# Side-chain requirements of a minibinder for integration host factor subunit alpha

The target is bacterial integration host factor subunit alpha.

Target sequence: MTTLTKRKIAEAVSERLGFSVRCSLKLVEALCGEIKAALRSEEKVKIVRFGTFSAKEKGARRCINPVTGEPILIAPRRTVVFHPSRNLKAAVNGRGGLSGTDRSAPRENPLP

Starting binder sequence: SSAEELFEIAEELYKIFLKQNGKMSEELVLGAVVVYLFAAKNGGKMSPQARKILDRAFERVFNS

Predicted starting complex, target first:
Amino acid sequence: MTTLTKRKIAEAVSERLGFSVRCSLKLVEALCGEIKAALRSEEKVKIVRFGTFSAKEKGARRCINPVTGEPILIAPRRTVVFHPSRNLKAAVNGRGGLSGTDRSAPRENPLP
Amino acid sequence: SSAEELFEIAEELYKIFLKQNGKMSEELVLGAVVVYLFAAKNGGKMSPQARKILDRAFERVFNS
């Protein structure tokens, strides 16, 4: 979980792209913040070769605590779904065995 | 080659996301950051929205 921290990523960016380590860390942090901000405004964020983040807003929900019977108000919230690019899928799955049944190529893996 | 290493980092971050049962996490956002910074430095293609996000991040770093 912590093996790829912001610092390790900034160091890789510094080495591979030529920014200073300090500048790279600031850029990593700033870009994380801007991506998150874009998702809060109900936008899609597409990153070529990586994937697409889609934000959905869910309205406030009223639920019942099953133990106490008390009503619980769940605040409005955003749910973010990520759809990987073809390149990313291929890299994760390896080159061979791309399809046994290929009708499902561009699909979301929804949670039940 | 430096491009390949950065994309490998983004791939590892996506694999961590998959091990977390698809739960949205900071690792996915960091993967996107790596790809963004590569595209910015090396003239990769970006949508107008992606460019705007990148420009805001750069302004925050270089205007502060």

All structures and binding outcomes described here are computational predictions, and none has been measured experimentally.

## 1. Mutant p.Leu28Phe

The binder edit p.Leu28Phe is predicted to impair binding severely. In the starting design, which is the current lead, Leu28 of helix 2 rests against the target's Phe50, Phe53 and Phe82. The mutant cannot be placed reliably on the target, so its contacts are unknown. A larger, rigid ring may fit this aromatic cluster poorly, and leucine stays.

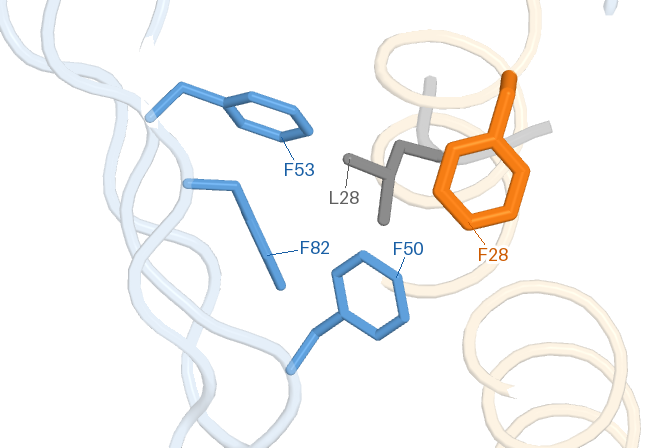
The p.Leu28Phe mutant laid onto the earlier pose, with the old side chain in gray, the new one in orange and target Phe50, Phe53 and Phe82 in blue. These views use one predicted model apiece and draw its polar contacts as dashes; only those that persist from model to model count as bonds in the text.

## 2. Mutant p.Leu28Pro, p.Leu37Phe

Computationally, the binder carrying p.Leu28Pro and p.Leu37Phe binds less well than the current lead. Pro28 keeps target Phe53 and Phe82 but loses Phe50. Further along helix 2, Phe37 adds target Leu17 to the leucine's partners, Val13, Leu27 and Leu31. Proline lacks a backbone amide hydrogen and may disturb the helix, but the effects of the two edits cannot be separated. Neither is kept.

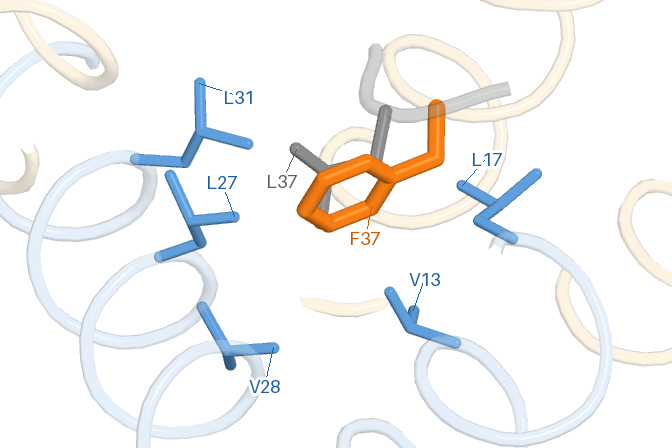
The p.Leu37Phe edit among target Val13, Leu17, Leu27, Val28 and Leu31.

## 3. Mutant p.Leu30Lys

The p.Leu30Lys mutant should bind far less tightly than the current lead, according to the prediction. Leu30, in binder helix 2, lies against target Lys6, Ile9 and Cys32, and with lysine no dependable complex emerges. A positive charge here would probably be partly buried and close to that of target Lys6. The edit is discarded.

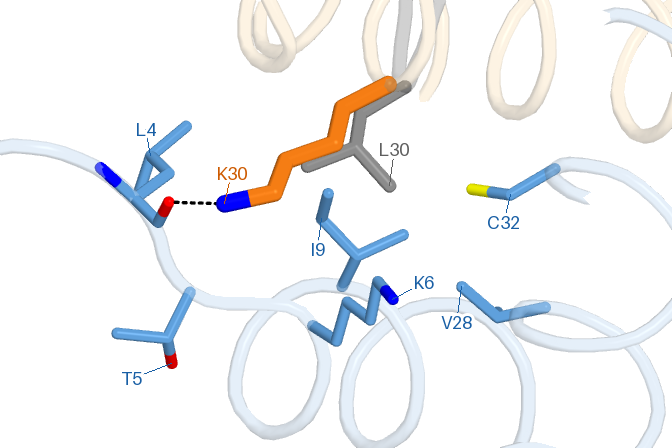
The p.Leu30Lys edit with target Lys6, Ile9, Val28 and Cys32.

## 4. Mutant p.Arg60Leu

For p.Arg60Leu, the prediction is a large impairment. Arg60, in binder helix 3, forms a salt bridge with target Glu34 that leucine cannot make, and the mutant's position on the target is uncertain. This suggests that the charge pair helps to locate helix 3. Arginine is retained.

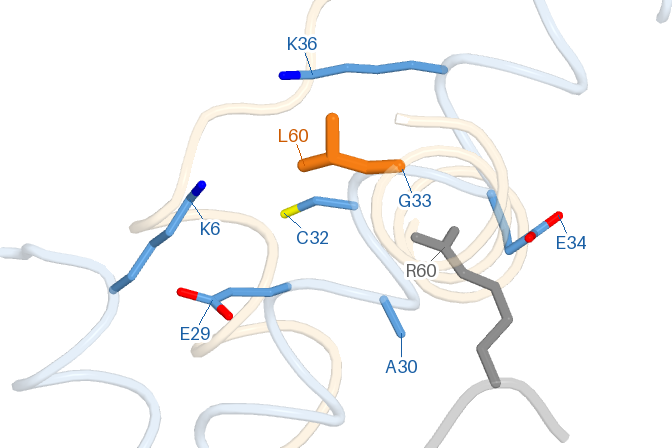
The p.Arg60Leu mutant laid onto the earlier pose, with target Glu29, Ala30, Gly33 and Glu34.

## 5. Mutant p.Leu30Phe, p.Lys41Arg

With p.Leu30Phe and p.Lys41Arg, computed binding is comparable to that of the current lead. Both edits lie in helix 2. Phe30 preserves the leucine's contacts with target Lys6, Ile9 and Cys32, so a ring appears to fit. Arg41 gives up the lysine's contact with target Leu17 and hydrogen-bonds to the backbone of target Arg16, bringing like charges together. The salt bridge from binder Glu26 to target Lys6 is also lost. Gains and losses may cancel, and the lead is unchanged.

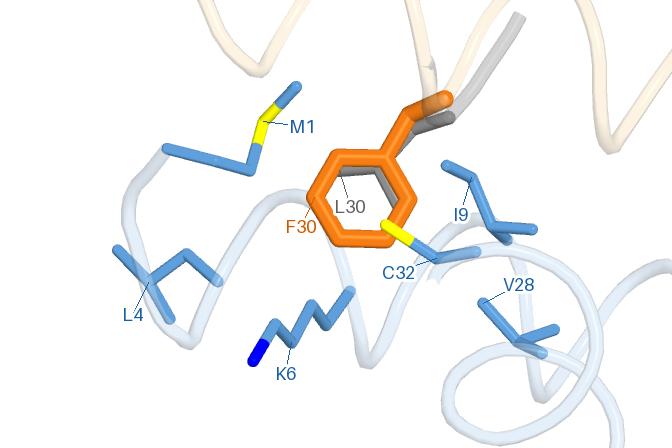
The p.Leu30Phe edit beside target Lys6, Ile9, Val28 and Cys32.

## 6. Mutant p.Leu30Trp, p.Ala32Tyr

The mutant combining p.Leu30Trp and p.Ala32Tyr is expected to bind much more weakly than the current lead. In helix 2 of the lead, Leu30 meets target Lys6, Ile9 and Cys32, while the small Ala32 meets target Ile47, Phe50 and Phe53. Enlarging both leaves no trustworthy model of the complex. Crowding at either site is plausible, and both edits are dropped.

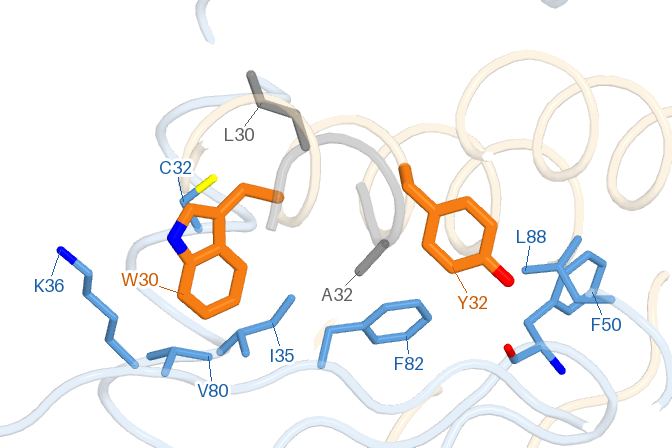
The p.Leu30Trp and p.Ala32Tyr edits with target Cys32, Ile35, Phe50 and Phe82.

## 7. Mutant p.Val33Ala

The p.Val33Ala edit brings a predicted improvement. Val33, in the middle of binder helix 2, contacts target Val28, Leu31 and Cys32. With alanine the binder shifts, and this position faces target Phe50 and Phe53. Binder Ser2 and Glu27 gain hydrogen bonds to the target backbone at Arg16 and Met1, respectively, while helix 1 loses contacts with target Arg49, Phe50 and Leu88. The smaller side chain may let the whole binder settle more favorably. This mutant becomes the current lead.

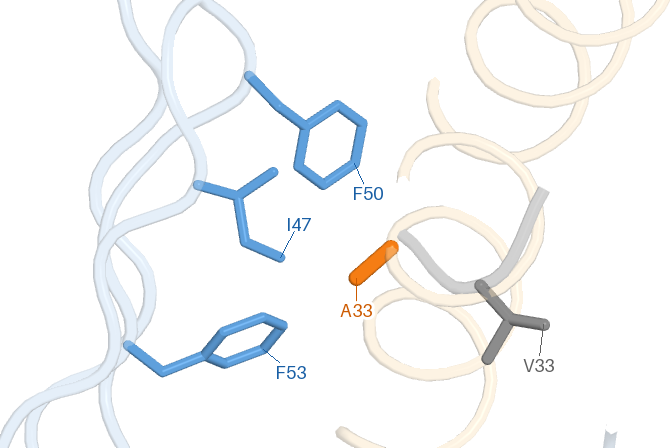
The p.Val33Ala edit, with the old binder laid onto the new pose beside target Ile47, Phe50 and Phe53.

## 8. Mutant p.Ser2Tyr, p.Ala33Ile

Computationally, the binder carrying p.Ser2Tyr and p.Ala33Ile compares very unfavorably with the current lead. In the lead, Ser2 at the start of helix 1 hydrogen-bonds to the backbone of target Arg16, and Ala33 sits against target Phe50 and Phe53. The mutant has no well-defined binding mode. Isoleucine may undo the benefit of a small residue at position 33, although the tyrosine could also be responsible. Neither edit is carried forward.

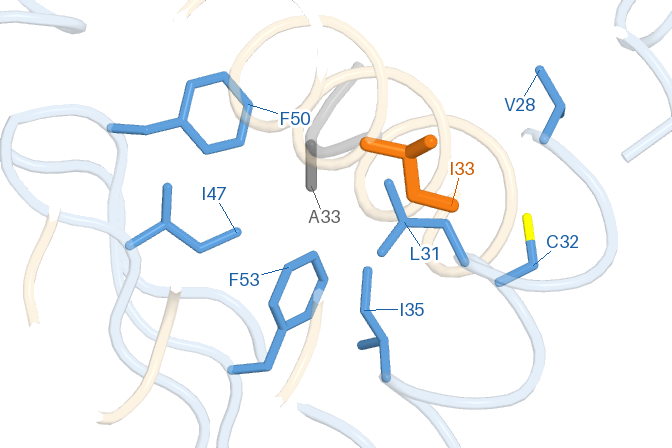
The p.Ala33Ile edit, with the mutant laid onto the earlier pose near target Leu31, Cys32, Phe50 and Phe53.

## 9. Mutant p.Leu30Tyr, p.Tyr36Ile

The mutant with p.Leu30Tyr and p.Tyr36Ile is expected to bind more tightly than the current lead. The binder shifts again. In helix 2, Leu30 touches target Cys32 and Ile35, whereas Tyr30 spans target Lys6, Ile9, Val28 and Cys32. Binder position 36 keeps target Ile47 and exchanges Arg49 and Phe50 for Ile35.

Helix 1 recovers its contacts with target Arg49 and Phe50, and binder Glu4 forms a salt bridge with that arginine. Redistributing bulk along helix 2 may improve the fit, but neither edit can be credited alone. Both enter the current lead.

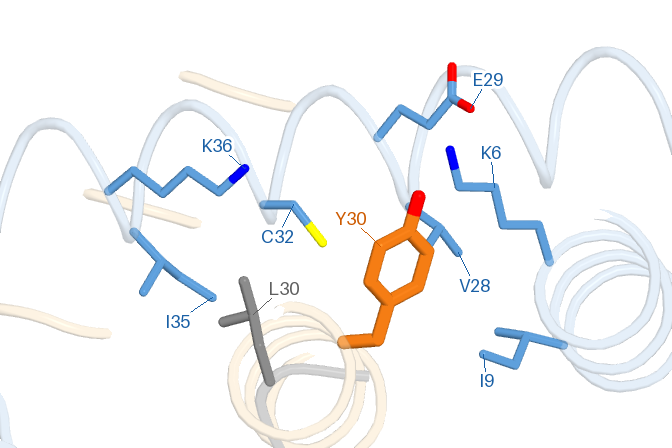
The p.Leu30Tyr edit among target Lys6, Ile9, Val28, Glu29 and Cys32.

## 10. Mutant p.Tyr14Met

The modelled effect of p.Tyr14Met is a large loss of binding. Tyr14, in binder helix 1, lies against target Phe82, Pro84, Leu88 and Val92. Methionine keeps all but Phe82, and helix 1 also loses contacts with target Arg49 and Phe50. A broad, rigid ring probably fills this hydrophobic site better than a slender, flexible chain. Tyrosine stays.

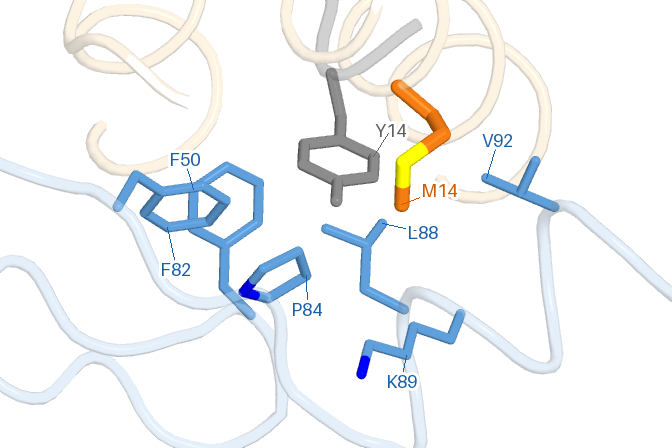
The p.Tyr14Met edit with target Phe50, Phe82, Pro84, Leu88 and Val92.

## 11. Mutant p.Ser25Glu

In the computation, the binder carrying p.Ser25Glu binds about as well as the current lead. Ser25, in the loop before helix 2, has no consistent partner on the target, and glutamate only grazes target Val80. Binder Glu26 gains a hydrogen bond to the backbone of target Met1, while binder Glu4 loses its salt bridge to target Arg49. The position seems too peripheral to matter much, and the lead is unchanged.

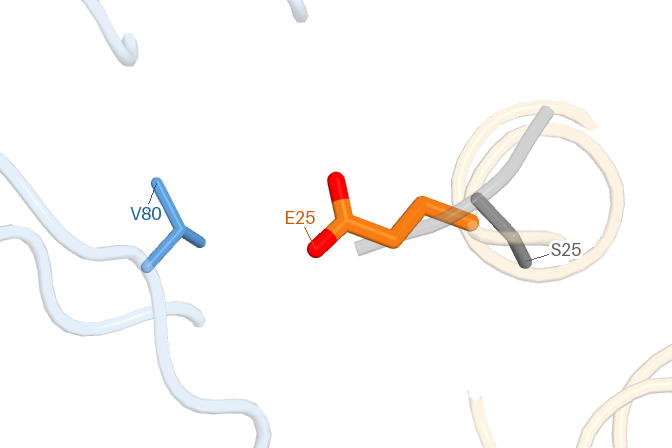
The p.Ser25Glu edit beside target Val80.

## 12. Mutant p.Ser25Glu, p.Val29Phe

Together, p.Ser25Glu and p.Val29Phe are predicted to give tighter binding than the current lead. Glu25 in the loop makes no lasting contact. In helix 2, Phe29 keeps the valine's contacts with target Cys32, Ile35 and Lys36 and extends to target Phe53. Binder Tyr30 also gains a hydrogen bond to target Glu29, and binder Met24 reaches target Val81.

Because p.Ser25Glu alone changes little, the gain probably comes from Phe29, whose ring may fill space beside target Phe53 that valine leaves open. The double mutant becomes the current lead.

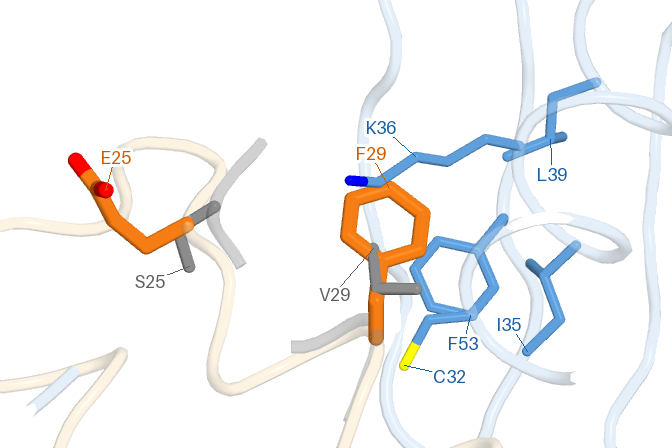
The p.Val29Phe and p.Ser25Glu edits with target Cys32, Ile35, Lys36, Leu39 and Phe53.

## 13. Mutant p.Ala33Gln, p.Lys41Ile

For p.Ala33Gln with p.Lys41Ile, a severe impairment is predicted. In helix 2, Ala33 now contacts target Leu31, and glutamine also reaches Val28 and Cys32. Ile41 rests on target Leu17, which the lysine only brushes. Despite these additions, the binder shifts and its Ser2 and Leu6 lose contacts with target Arg16. A longer, polar side chain may be poorly accommodated at position 33, although the contribution of Ile41 is unresolved. Both edits are discarded.

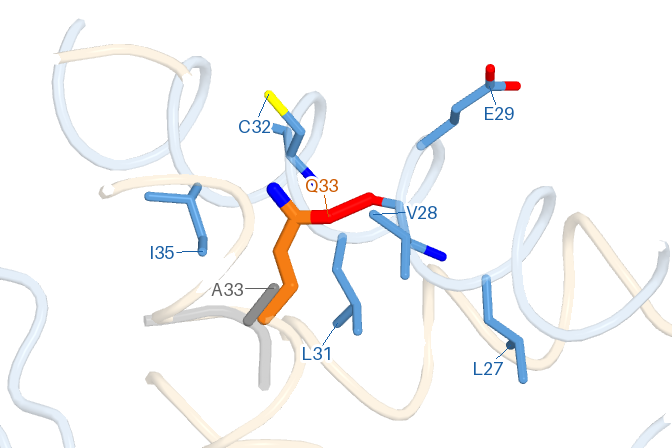
The p.Ala33Gln edit among target Val28, Leu31, Cys32 and Ile35.

## 14. Mutant p.Ala32Met, p.Leu37Val

Computed binding with p.Ala32Met and p.Leu37Val falls far below that of the current lead. In helix 2 of the lead, Ala32 faces target Phe50 and Phe53, and Leu37 reaches target Val13, Leu17, Leu27 and Leu31. No reliable arrangement is found for the mutant. Methionine may crowd the aromatic rings, valine may be too short for its hydrophobic patch, or both. The lead stands.

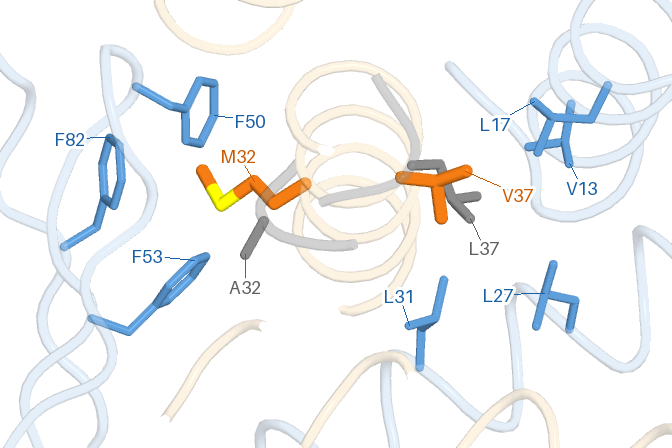
The p.Leu37Val and p.Ala32Met edits with target Val13, Leu17, Leu27, Leu31, Phe50 and Phe53.

## 15. Mutant p.Glu5Trp, p.Gln49Ile

The mutant carrying p.Glu5Trp and p.Gln49Ile is expected to bind less tightly than the current lead. In helix 1, Trp5 still lies against target Arg16 but cannot reproduce the glutamate's salt bridge. In helix 3, Gln49 only skims target Glu42, Lys44 and Val45, whereas isoleucine makes fuller contact with Ala38, Glu42 and Val45. The lost charge pair may outweigh this packing, or the partly charged surface may suit glutamine better. Neither edit is kept.

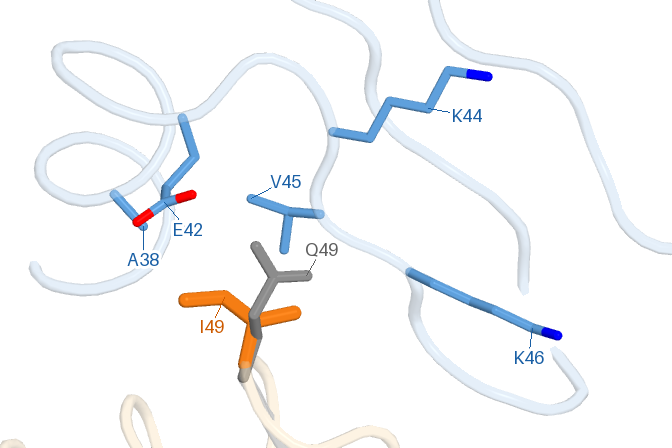
The p.Gln49Ile edit near target Ala38, Glu42, Lys44 and Val45.

## 16. Mutant p.Ala10Thr, p.Gln49Val

The predicted result of p.Ala10Thr with p.Gln49Val is weaker binding. Thr10, like the alanine, touches target Phe50, and Val49 settles against target Glu42 and Val45. However, binder helix 1 loses the salt bridge from Glu5 to target Arg16, along with contacts to target Arg49 and Leu88. The branched, polar threonine may displace that helix, but a cost from the hydrophobic residue at position 49 is also possible. Both edits are dropped.

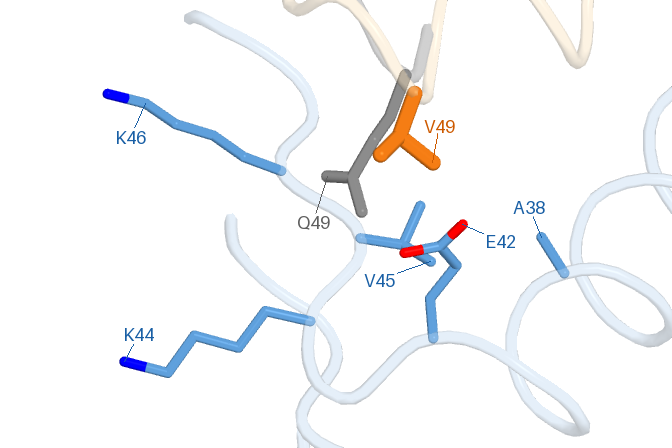
The p.Gln49Val edit beside target Glu42, Lys44, Val45 and Lys46.

## 17. Mutant p.Val34Phe

Computationally, the binder carrying p.Val34Phe binds far less well than the current lead. Val34, in helix 2, makes only marginal contact with target Ile9. Phenylalanine engages target Ile9, Ala12 and Val13, but binder Leu6 loses Ala12 and Val13, and binder Ser2 loses its hydrogen bond to target Arg16. The ring appears to gain its contacts at the expense of helix 1. Valine is retained.

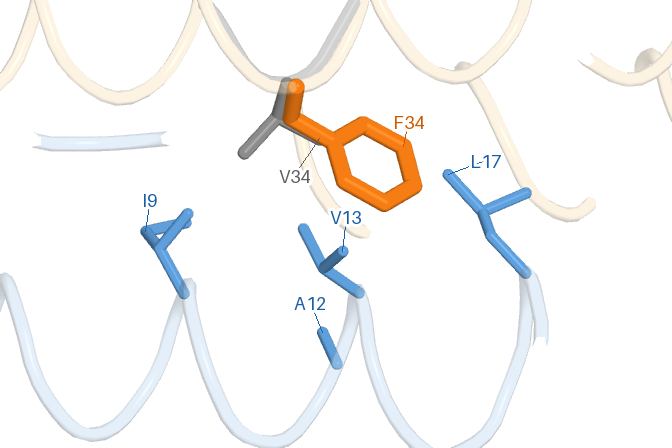
The p.Val34Phe edit with target Ile9, Ala12, Val13 and Leu17.

## 18. Mutant p.Leu13Trp

The p.Leu13Trp mutant is expected to bind much less tightly than the current lead. Leu13, in binder helix 1, contacts target Ile9, and tryptophan adds target Thr5. Binder Glu26 loses its interactions with target Met1 and Lys6 and pairs with target Lys36 instead. The bulky indole may disturb the fit around the target's amino terminus. Leucine stays.

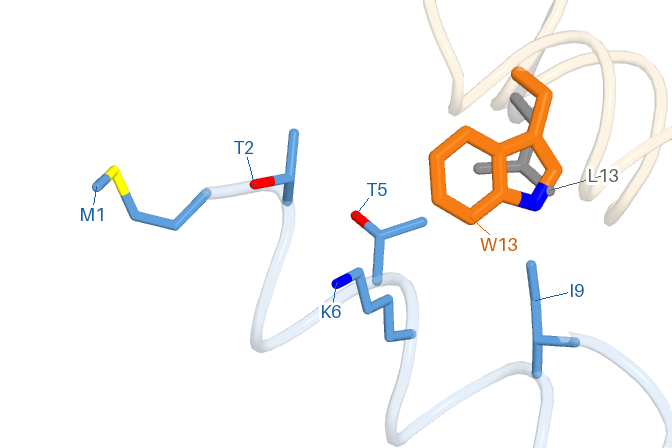
The p.Leu13Trp edit near target Met1, Thr5, Lys6 and Ile9.

## 19. Mutant p.Tyr14Met, p.Ile36Leu

Combining p.Tyr14Met and p.Ile36Leu gives a large predicted impairment. Met14 in helix 1 retains the tyrosine's target partners, this time including Phe82, although binder Glu11 and Leu13 lose target Leu88 and Ile9, respectively. In helix 2, Leu36 keeps target Ile47 but loses Leu31 and Ile35. Since p.Tyr14Met alone is strongly unfavorable in an earlier lead, it probably contributes here, which would mean that merely touching the same residues does not replace the ring. The leucine's share is unknown, and neither edit is kept.

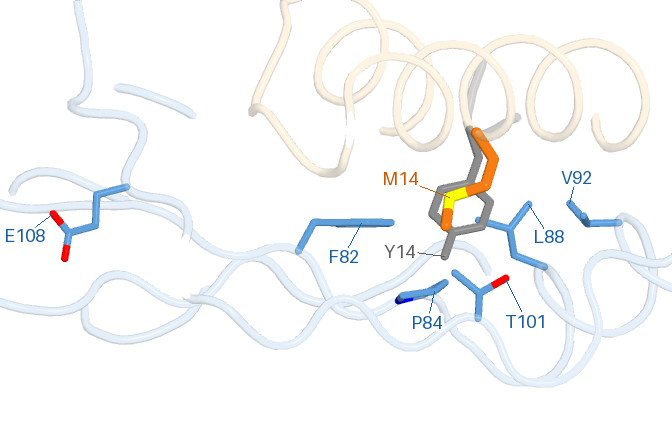
The p.Tyr14Met edit among target Phe82, Pro84, Leu88 and Val92.

## The final design

The best design overall is mutant 12, which carries p.Ser25Glu, p.Val29Phe, p.Leu30Tyr, p.Val33Ala and p.Tyr36Ile. It is predicted to bind far better than the starting design, and its interface is modelled with confidence.

Final binder sequence: SSAEELFEIAEELYKIFLKQNGKMEEELFYGAAVVILFAAKNGGKMSPQARKILDRAFERVFNS

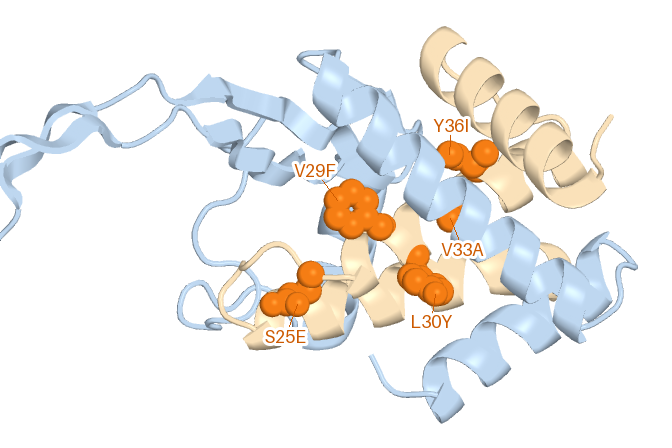
The whole final complex, with the target in pale blue, the binder in pale orange and side chains that differ from the start as orange spheres.

## What the target asks of a binder

The predictions favor a hydrophobic face on binder helix 2 with carefully distributed bulk. Aromatic rings suit position 29, which reaches target Phe53, and position 30, where tyrosine lies against target Ile9, Val28 and Cys32 and hydrogen-bonds to Glu29. Alanine is favored at position 33. The best design also has alanine at 32, leucine at 28 and 37, and isoleucine at 36, although the evidence for Tyr30, Ala32, Ile36 and Leu37 comes from paired edits.

On the flanking helices, the predictions favor keeping binder Tyr14 against target Phe82, Pro84, Leu88 and Val92, and binder Arg60 paired with target Glu34. The salt bridge from binder Glu5 to target Arg16 may also help, while loop position 25 accepts either serine or glutamate.

The predictions disfavor lysine at binder position 30, methionine at 14, and large rings at 13, 28 and 34. Less certainly, they also argue against enlarging positions 32 and 33 or placing a branched hydrophobic residue at 49. Added bulk appears to help where it extends the existing packing without displacing neighboring contacts.